Designing a minibinder against a Paracoccaceae lipoprotein

How can a small protein cover a greasy patch that is bordered by charges of both signs? That is the problem on this lipoprotein from Paracoccaceae, where helical valines and leucines lie among glutamates, arginines and lysine. All structures and binding outcomes here are computed, and none comes from an experiment.

The target, possibly one domain of the full protein: MPRNITLALLPVLALAACGTPQEQCISRNTSEYRVVSNLLAEVEGNLARGYAWEEREVTRTEWDDCRAVVRNRKGEPVMVSRPCLRNVADTQRYRVPIDPAAEARKRDNLIARRAALAPTANAAIAACKTAYPETKK

The 76-residue starting binder: DQRRRRRRRRRRREFQRQARNLLRQIRRLARRRPTRREKQQVIRNFRQFVQNPPPTSDREPEAILILAIMAAVYLA

Computed backbone of the complex, before any changes:
């Protein structure tokens, strides 16, 4: 069970092209099954712990390079880099309570949906393995 | 040509920000029983999100899929 799925949901938009041709084929053709499986893992973890995780956006102050215009000896404007303080967005994780009945309902719905998707996902995996056989060393 | 790449990157970052915000909204509402008005607001927000298609990428449709499944399963 991939433990990093919660983090992967946020960066998933950046990582679409990773993997072997077979892995890319599988990823493309089982995406709903994978998404449902990852959400189910999240909900099962919440039930096991008794709490969930939430993220909030916070502002941090960081040093950055800022461009400034100063005049040279001839009076001409030139661009220089100077240190400055910049507010940047960041995220923090914190624990939140769950409603166990609502979480169990989500779990049951995800189980049913995963079961409905499994035959199509298994067929797609088999087709991808045929189309892109894994090359031995 | 650099201006076009810059515009595409900016649109992609905005798409990702909107997706994260909607994801957080769905998760917050799903921790408790949302009201009918709250569910309708999420549906409106999701519709606005999908009406502004991003630059082509294999992963942008997946973000839409994730949000649709979460809205259907978490807020049902």
């Amino acid at each position: 069970m991939p433990r990093n799925i919660t983090l992967a949901l946020l960066p998933v938009l950046a990582l679409a092209a990773c993997g072997t041709p077979q892995e890319q084929c599988i990823s493309r053709n089982t995406s709903e099954y994978r998404v449902v499986s990852n959400l189910l893992a999240e909900v099962e973890g919440n039930l096991a712990r008794g709490y969930a995780w939430e993220e909030r956006e916070v502002t941090r102050t960081e040093w950055d390079d800022c461009r400034a215009v100063v005049r040279n000896r001839k009076g001409e404007p030139v661009m220089v880099s100077r240190p400055c303080l910049r507010n940047v967005a960041d995220t923090q994780r914190y624990r939140v309570p769950i409603d166990p009945a609502a979480e169990a309902r989500k779990r049951d719905n995800l189980i049913a949906r995963r079961a409905a998707l499994a035959p199509t996902a298994n067929a797609a995996i088999a087709a991808c393995k045929t189309a892109y056989p894994e090359t031995k060393k | 040509d650099q201006r076009r790449r810059r515009r595409r990157r900016r649109r992609r970052r905005e798409f990702q920000r909107q997706a994260r915000n909607l994801l957080r909204q769905i998760r917050r509402l799903a921790r408790r029983r949302p009201t009918r008005r709250e569910k309708q607001q999420v549906i409106r927000n999701f519709r606005q999100f999908v009406q502004n298609p991003p630059p082509t990428s294999d992963r942008e449709p997946e973000a839409i899929l994730i949000l649709a499944i979460m809205a259907a399963v978490y807020l049902a």

In the binder's third helix, Leu65, Ile66, Ile69, Met70, Val73 and Tyr74 rest against the target's helices, and Glu62 pairs with target Arg34. From the first helix, Arg27 pairs with target Glu42, while Arg28 and Arg31 pair with Glu54 on a strand. Every substitution is made in the binder, and each candidate is compared with the best design so far.

What does p.Tyr74His do in the third helix? Prediction: The substitution is computed to be unfavorable. Tyr74 lies against target Val43 and Lys106, whereas the histidine candidate has no reliable pose. A smaller, more polar ring may cover this surface less well.

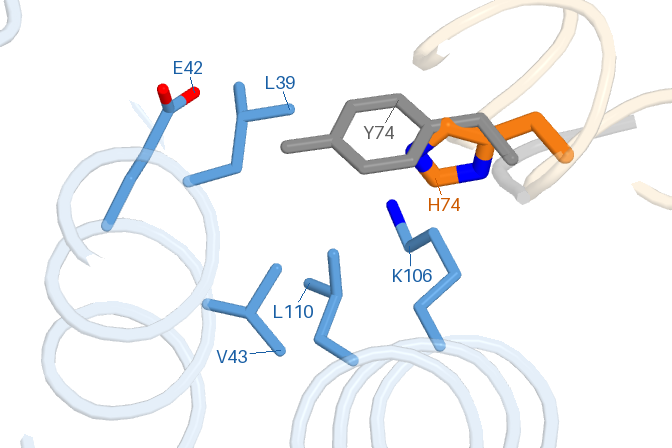
The p.Tyr74His candidate is laid onto the earlier pose near target Glu42, Val43 and Lys106, with the old side chain gray, the new one orange and target residues blue. Each close-up shows one of several predicted models, with close polar atoms joined by dashes; the text counts only contacts that most of the models share.

How does p.Arg12His fare in the first helix? Prediction: Expected affinity is essentially unchanged, and the substitution is not kept. Neither residue holds a steady contact with the target, which may explain why this charge is dispensable.

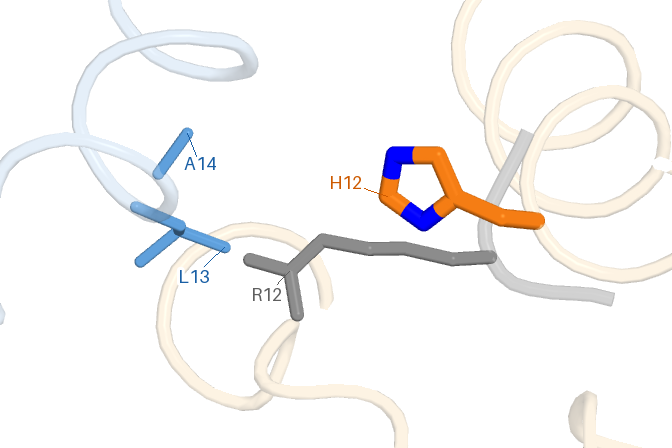
The p.Arg12His substitution is shown with target Leu13 and Ala14.

What follows from p.Glu60Trp in the third helix? Prediction: This candidate is expected to be a weaker binder. Glu60 has no lasting target contact, yet a large aromatic ring in its place leaves the binding pose uncertain. The contacts do not explain why.

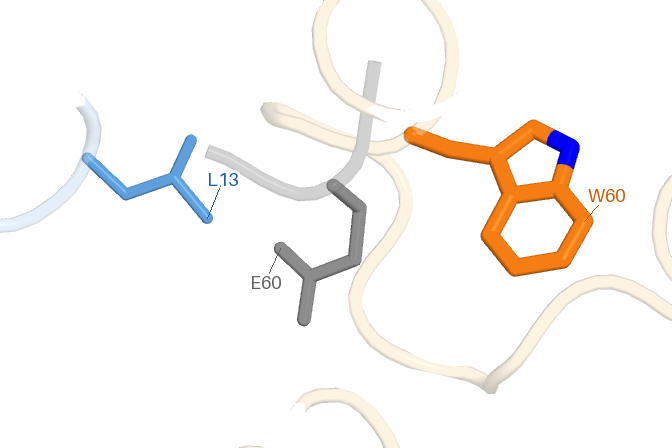
The p.Glu60Trp substitution is shown near target Leu13.

What is the effect of p.Ile69Trp, further along that helix? Prediction: It is expected to reduce affinity. Ile69 nestles against target Val35, Val36 and Leu39, and with tryptophan no dependable pose emerges. The rigid indole is hydrophobic but probably the wrong shape for this patch.

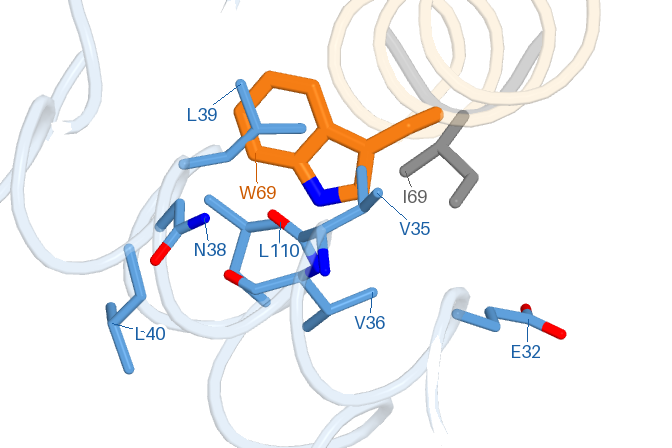
The p.Ile69Trp candidate is laid onto the earlier pose near target Val35, Val36 and Leu39.

How does p.Tyr74Glu compare? Prediction: A weaker binder is expected. The tyrosine's contacts with target Val43 and Lys106 give way to an uncertain pose. Glutamate could in principle pair with the lysine, but it offers valine no broad nonpolar face and may be repelled by nearby target Glu42.

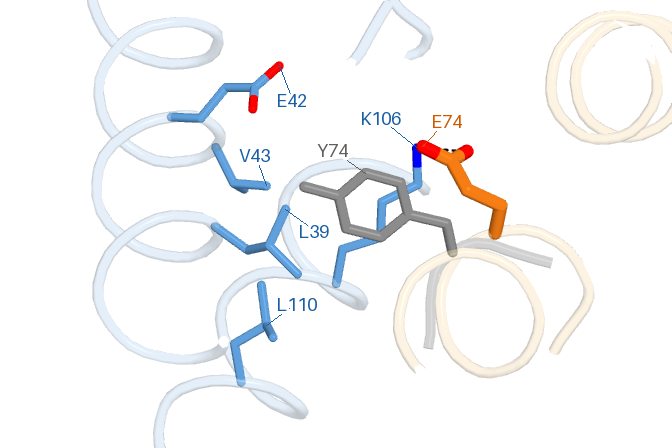
The p.Tyr74Glu substitution is shown with target Glu42, Val43 and Lys106.

And p.Tyr74Asp? Prediction: This substitution is computed to be unfavorable, and again the binder cannot be placed with confidence. Aspartate carries the same charge as glutamate on a shorter side chain, so it presumably cannot replace the ring against target Val43 and Lys106 either.

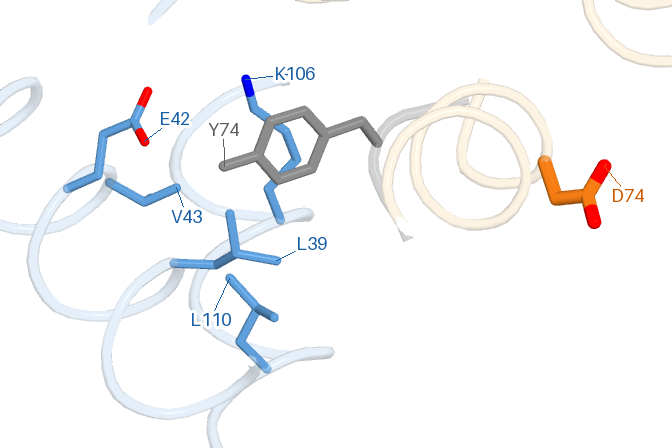
The p.Tyr74Asp candidate is laid onto the earlier pose near target Glu42, Val43 and Lys106.

What happens with p.Glu62Ser in the third helix? Prediction: The computed effect is neutral, and Glu62 stays. The salt bridge to target Arg34 disappears, and serine only grazes target Val12 and Leu13. The binder also shifts, with Ile69 leaving target Leu39. The bridge seems dispensable, though the movement complicates that reading.

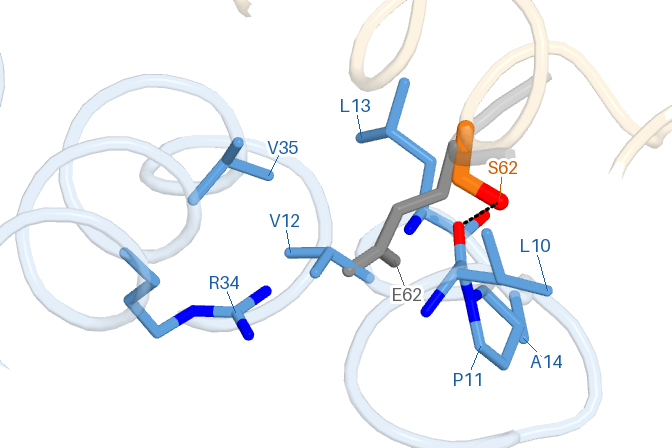
The p.Glu62Ser substitution is shown with target Val12, Leu13, Arg34 and Val35.

Where does p.Ile66Asp, in the same helix, lead? Prediction: Affinity is expected to be reduced. Ile66 leans on target Val35, while the aspartate candidate finds no convincing pose. Holding a carboxylate against valine would likely cost it water without supplying a polar partner.

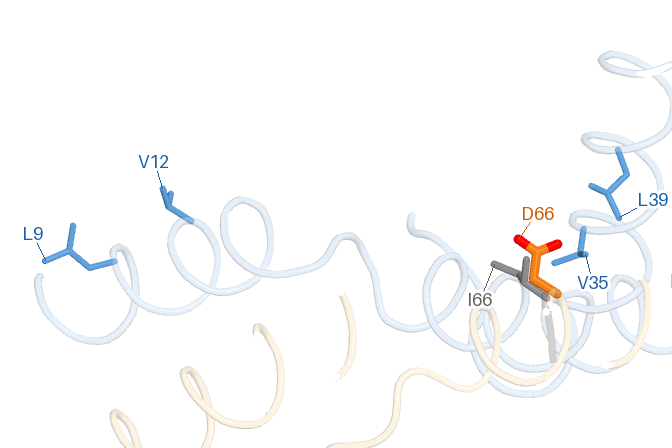
The p.Ile66Asp substitution is shown with target Val35 and Leu39.

What does p.Ala30Arg do in the first helix? Prediction: The candidate is expected to be a weaker binder. Ala30 just brushes target Ala102 and Lys106, and arginine leaves the pose unresolved. A long, positive side chain may crowd this spot or repel the lysine.

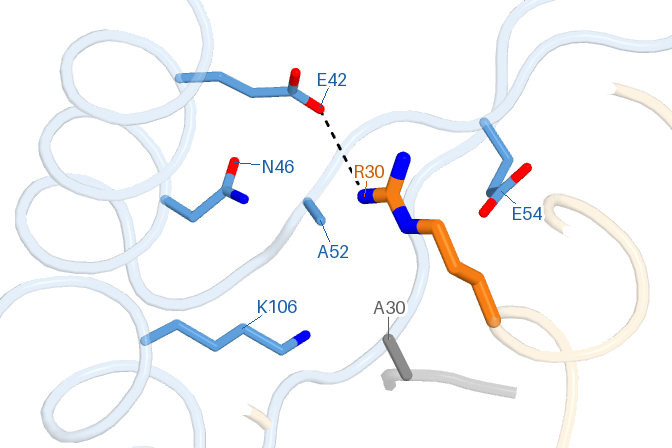
The p.Ala30Arg substitution is shown with target Glu42, Glu54 and Lys106.

How does p.Ile69Gly turn out? Prediction: It is computed to be unfavorable. Glycine removes the side chain that covers target Val35, Val36 and Leu39, and no trustworthy pose remains. Together with the tryptophan result, this suggests a need for a particular shape, although glycine may also loosen the helix.

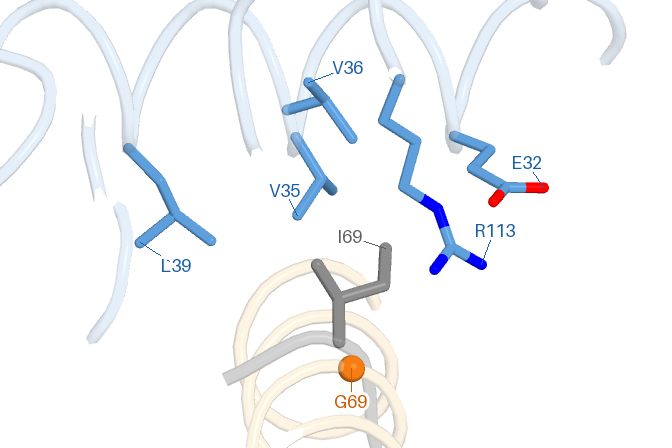
The p.Ile69Gly candidate is laid onto the earlier pose near target Val35, Val36 and Leu39.

What comes of p.Ile66Thr? Prediction: The substitution is expected to enhance affinity, and this candidate becomes the best design so far. Threonine keeps the contact with target Val35, and binder Glu62 now lies against that valine too. Unlike aspartate, threonine is uncharged and shares isoleucine's branching, so it may preserve the fit while its smaller size lets a neighbor approach.

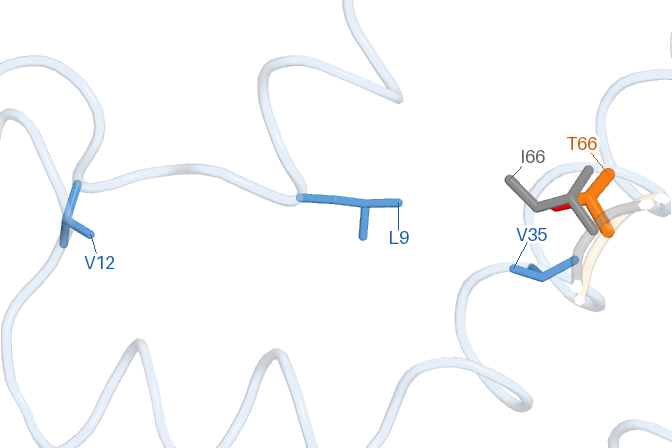
The p.Ile66Thr substitution is shown with target Leu9, Val12 and Val35.

What about p.Arg47Glu in the second helix? Prediction: A stronger binder is expected, and the substitution is carried forward alongside Thr66. Neither side chain steadily touches the target, so contacts offer no explanation. Reversing a charge might ease repulsion within this arginine-rich binder, but that is conjecture.

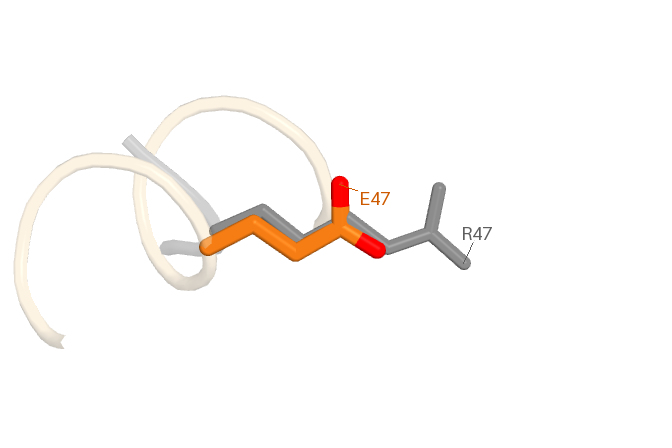
The p.Arg47Glu substitution is shown with the old binder laid onto the new pose and no target residue close enough to draw.

How does p.Asn52Gly fare in a loop? Prediction: No real change in affinity is expected, and it is not adopted. Both residues lack a steady target contact. Elsewhere, binder Arg33 comes near the similarly charged target Arg105, with no evident net penalty.

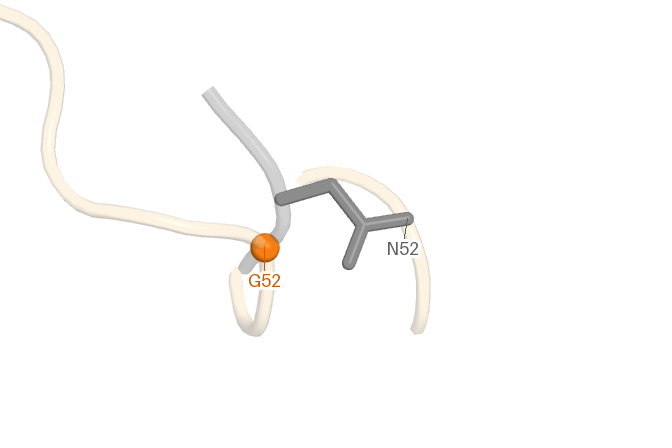
The p.Asn52Gly substitution is shown with no target residue close enough to draw.

What is the effect of p.Ile69Met? Prediction: It is expected to reduce affinity. In the best design so far, Ile69 touches target Glu32, Val35, Val36 and Leu39. Methionine reaches Arg113 and retains the others except Val35. A flexible, unbranched chain seems to fit this patch less well than compact isoleucine, despite being nonpolar.

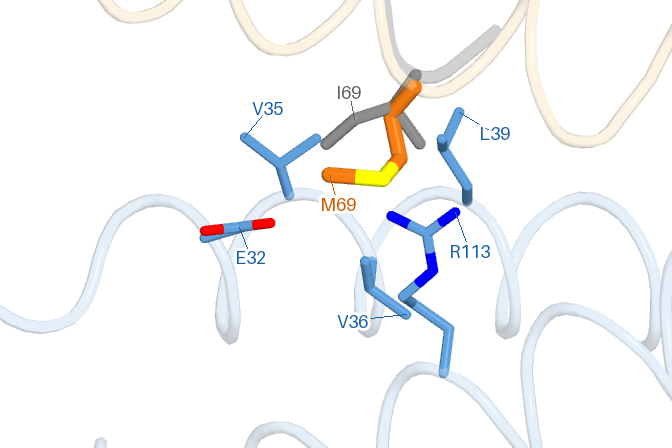
The p.Ile69Met substitution is shown with target Glu32, Val35, Val36, Leu39 and Arg113.

What does p.Leu23Met do in the first helix? Prediction: This candidate is expected to be a much stronger binder and becomes the best design so far, retaining Thr66 and Glu47. Neither leucine nor methionine keeps a steady target contact, so the large gain is unexplained by the interface. An effect on how the binder's own helices fit together is one possibility.

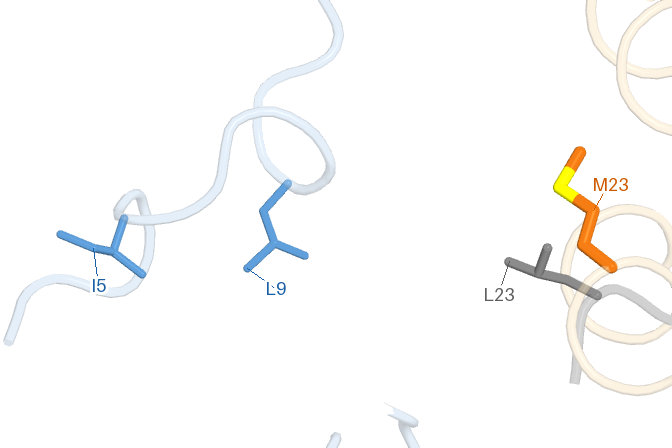
The p.Leu23Met substitution is shown with target Ile5 and Leu9.

How does p.Leu65Gly compare in the third helix? Prediction: It is computed to be strongly unfavorable. Leu65 rests on target Ser31 and Glu32, whereas glycine makes no lasting contact. Binder Ile69 picks up Glu32, apparently without making good the loss. Leucine probably matters both for covering this surface and for supporting the helix.

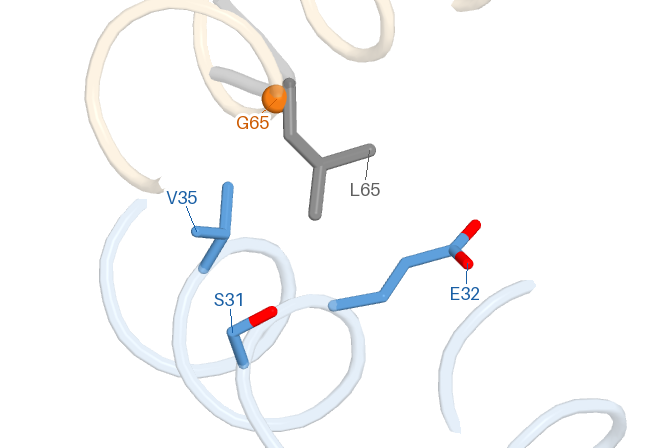
The p.Leu65Gly substitution is shown with target Ser31, Glu32 and Val35.

What follows from p.Tyr74Leu? Prediction: Affinity is expected to be greatly reduced. In the best design so far, Tyr74 hydrogen-bonds to target Glu42 as well as touching Val43 and Lys106. Leucine retains only Lys106. Binder Ile69 gains Glu32 but loses Leu39, while Glu62 leaves Val35 and Val73 leaves Lys106. Like histidine and the acids, leucine lacks tyrosine's long, hydroxyl-tipped ring, which may steady the whole helix against the target.

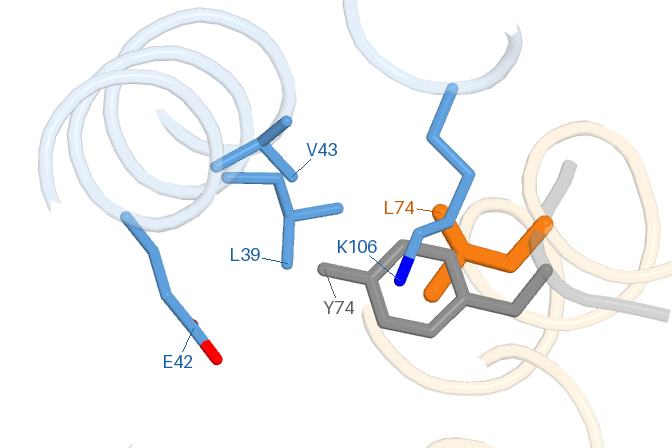
The p.Tyr74Leu substitution is shown with target Leu39, Glu42, Val43 and Lys106.

Where does p.Ile69Arg lead? Prediction: A much weaker binder is expected. Arginine gives up target Val35, Val36 and Leu39 to lie against Glu32 and form a salt bridge with it, but also approaches the positive Arg113. The pose moves, and binder Val73 loses target Asn109. The new ion pair seems a poor exchange for a well-fitted nonpolar contact.

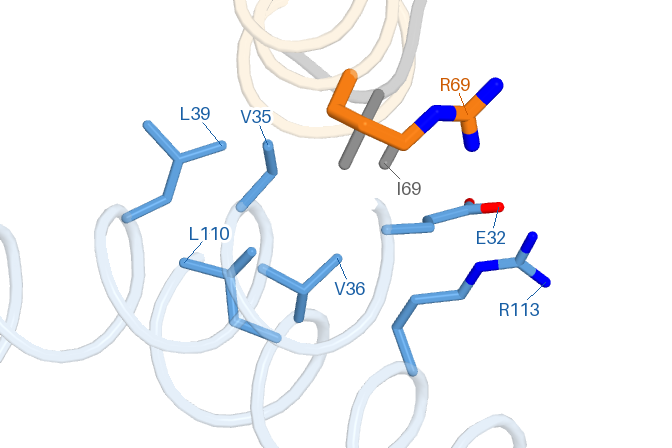
The p.Ile69Arg substitution is shown with target Glu32, Val35, Val36, Leu39 and Arg113.

What happens with p.Ala72Glu in the third helix? Prediction: Computed affinity stays about level, and the substitution is not kept. Alanine scarcely reaches target Arg113, whereas glutamate forms a salt bridge with it. Binder Arg28 also gains a hydrogen bond to the backbone of target Glu55. Such polar contacts may do little more than replace interactions with water.

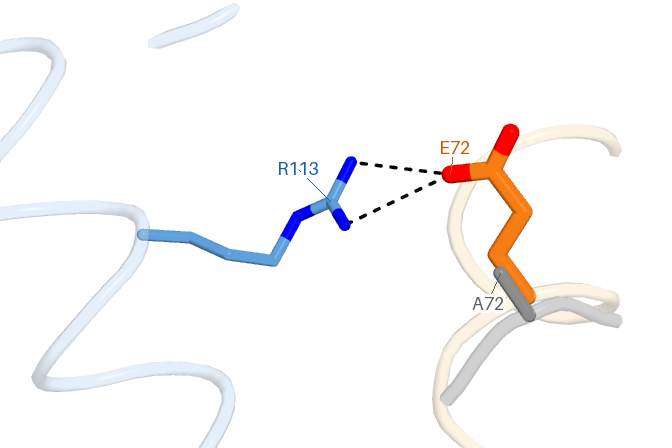
The p.Ala72Glu substitution is shown with target Arg113.

The best design overall carries p.Leu23Met, p.Arg47Glu and p.Ile66Thr. It is expected to be a much stronger binder than the start, and its interface is predicted with confidence.

The final sequence: DQRRRRRRRRRRREFQRQARNLMRQIRRLARRRPTRREKQQVIRNFEQFVQNPPPTSDREPEAILTLAIMAAVYLA

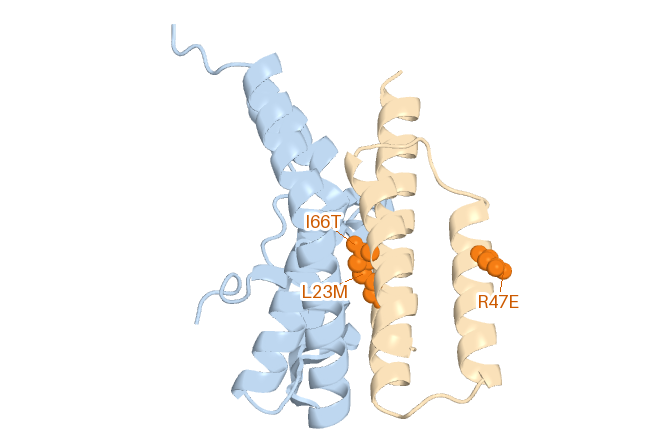
The final complex shows the target in pale blue, the binder in pale orange and the side chains that differ from the start as orange spheres.

What does this target want from a binder? The predictions favor a third helix with closely fitted side chains: leucine at 65 against target Ser31 and Glu32, compact isoleucine at 69 over Val35, Val36 and Leu39, and tyrosine at 74 to meet Val43 and Lys106 while hydrogen-bonding to Glu42. At 66 they favor small, branched, uncharged threonine beside target Val35. Binder Met23 and Glu47 are also favored, although neither makes a steady target contact.

Other modelled contacts come from positions that are never varied. Binder Met70 covers target Leu39, and Val73 meets Lys106, Asn109, Leu110 and Arg113. In the binder's first helix, Arg27 pairs with target Glu42, Arg28 and Arg31 pair with Glu54, and Arg24 hydrogen-bonds to the backbone of Glu55.

The predictions argue against glycine at binder positions 65 and 69, acids at 66 and 74, histidine or leucine at 74, bulky or long flexible residues at 69, arginine at 30 and tryptophan at 60. Removing the salt bridge at 62 or adding one at 72 makes little computed difference, so the predictions favor preserving the close fit over collecting extra ion pairs.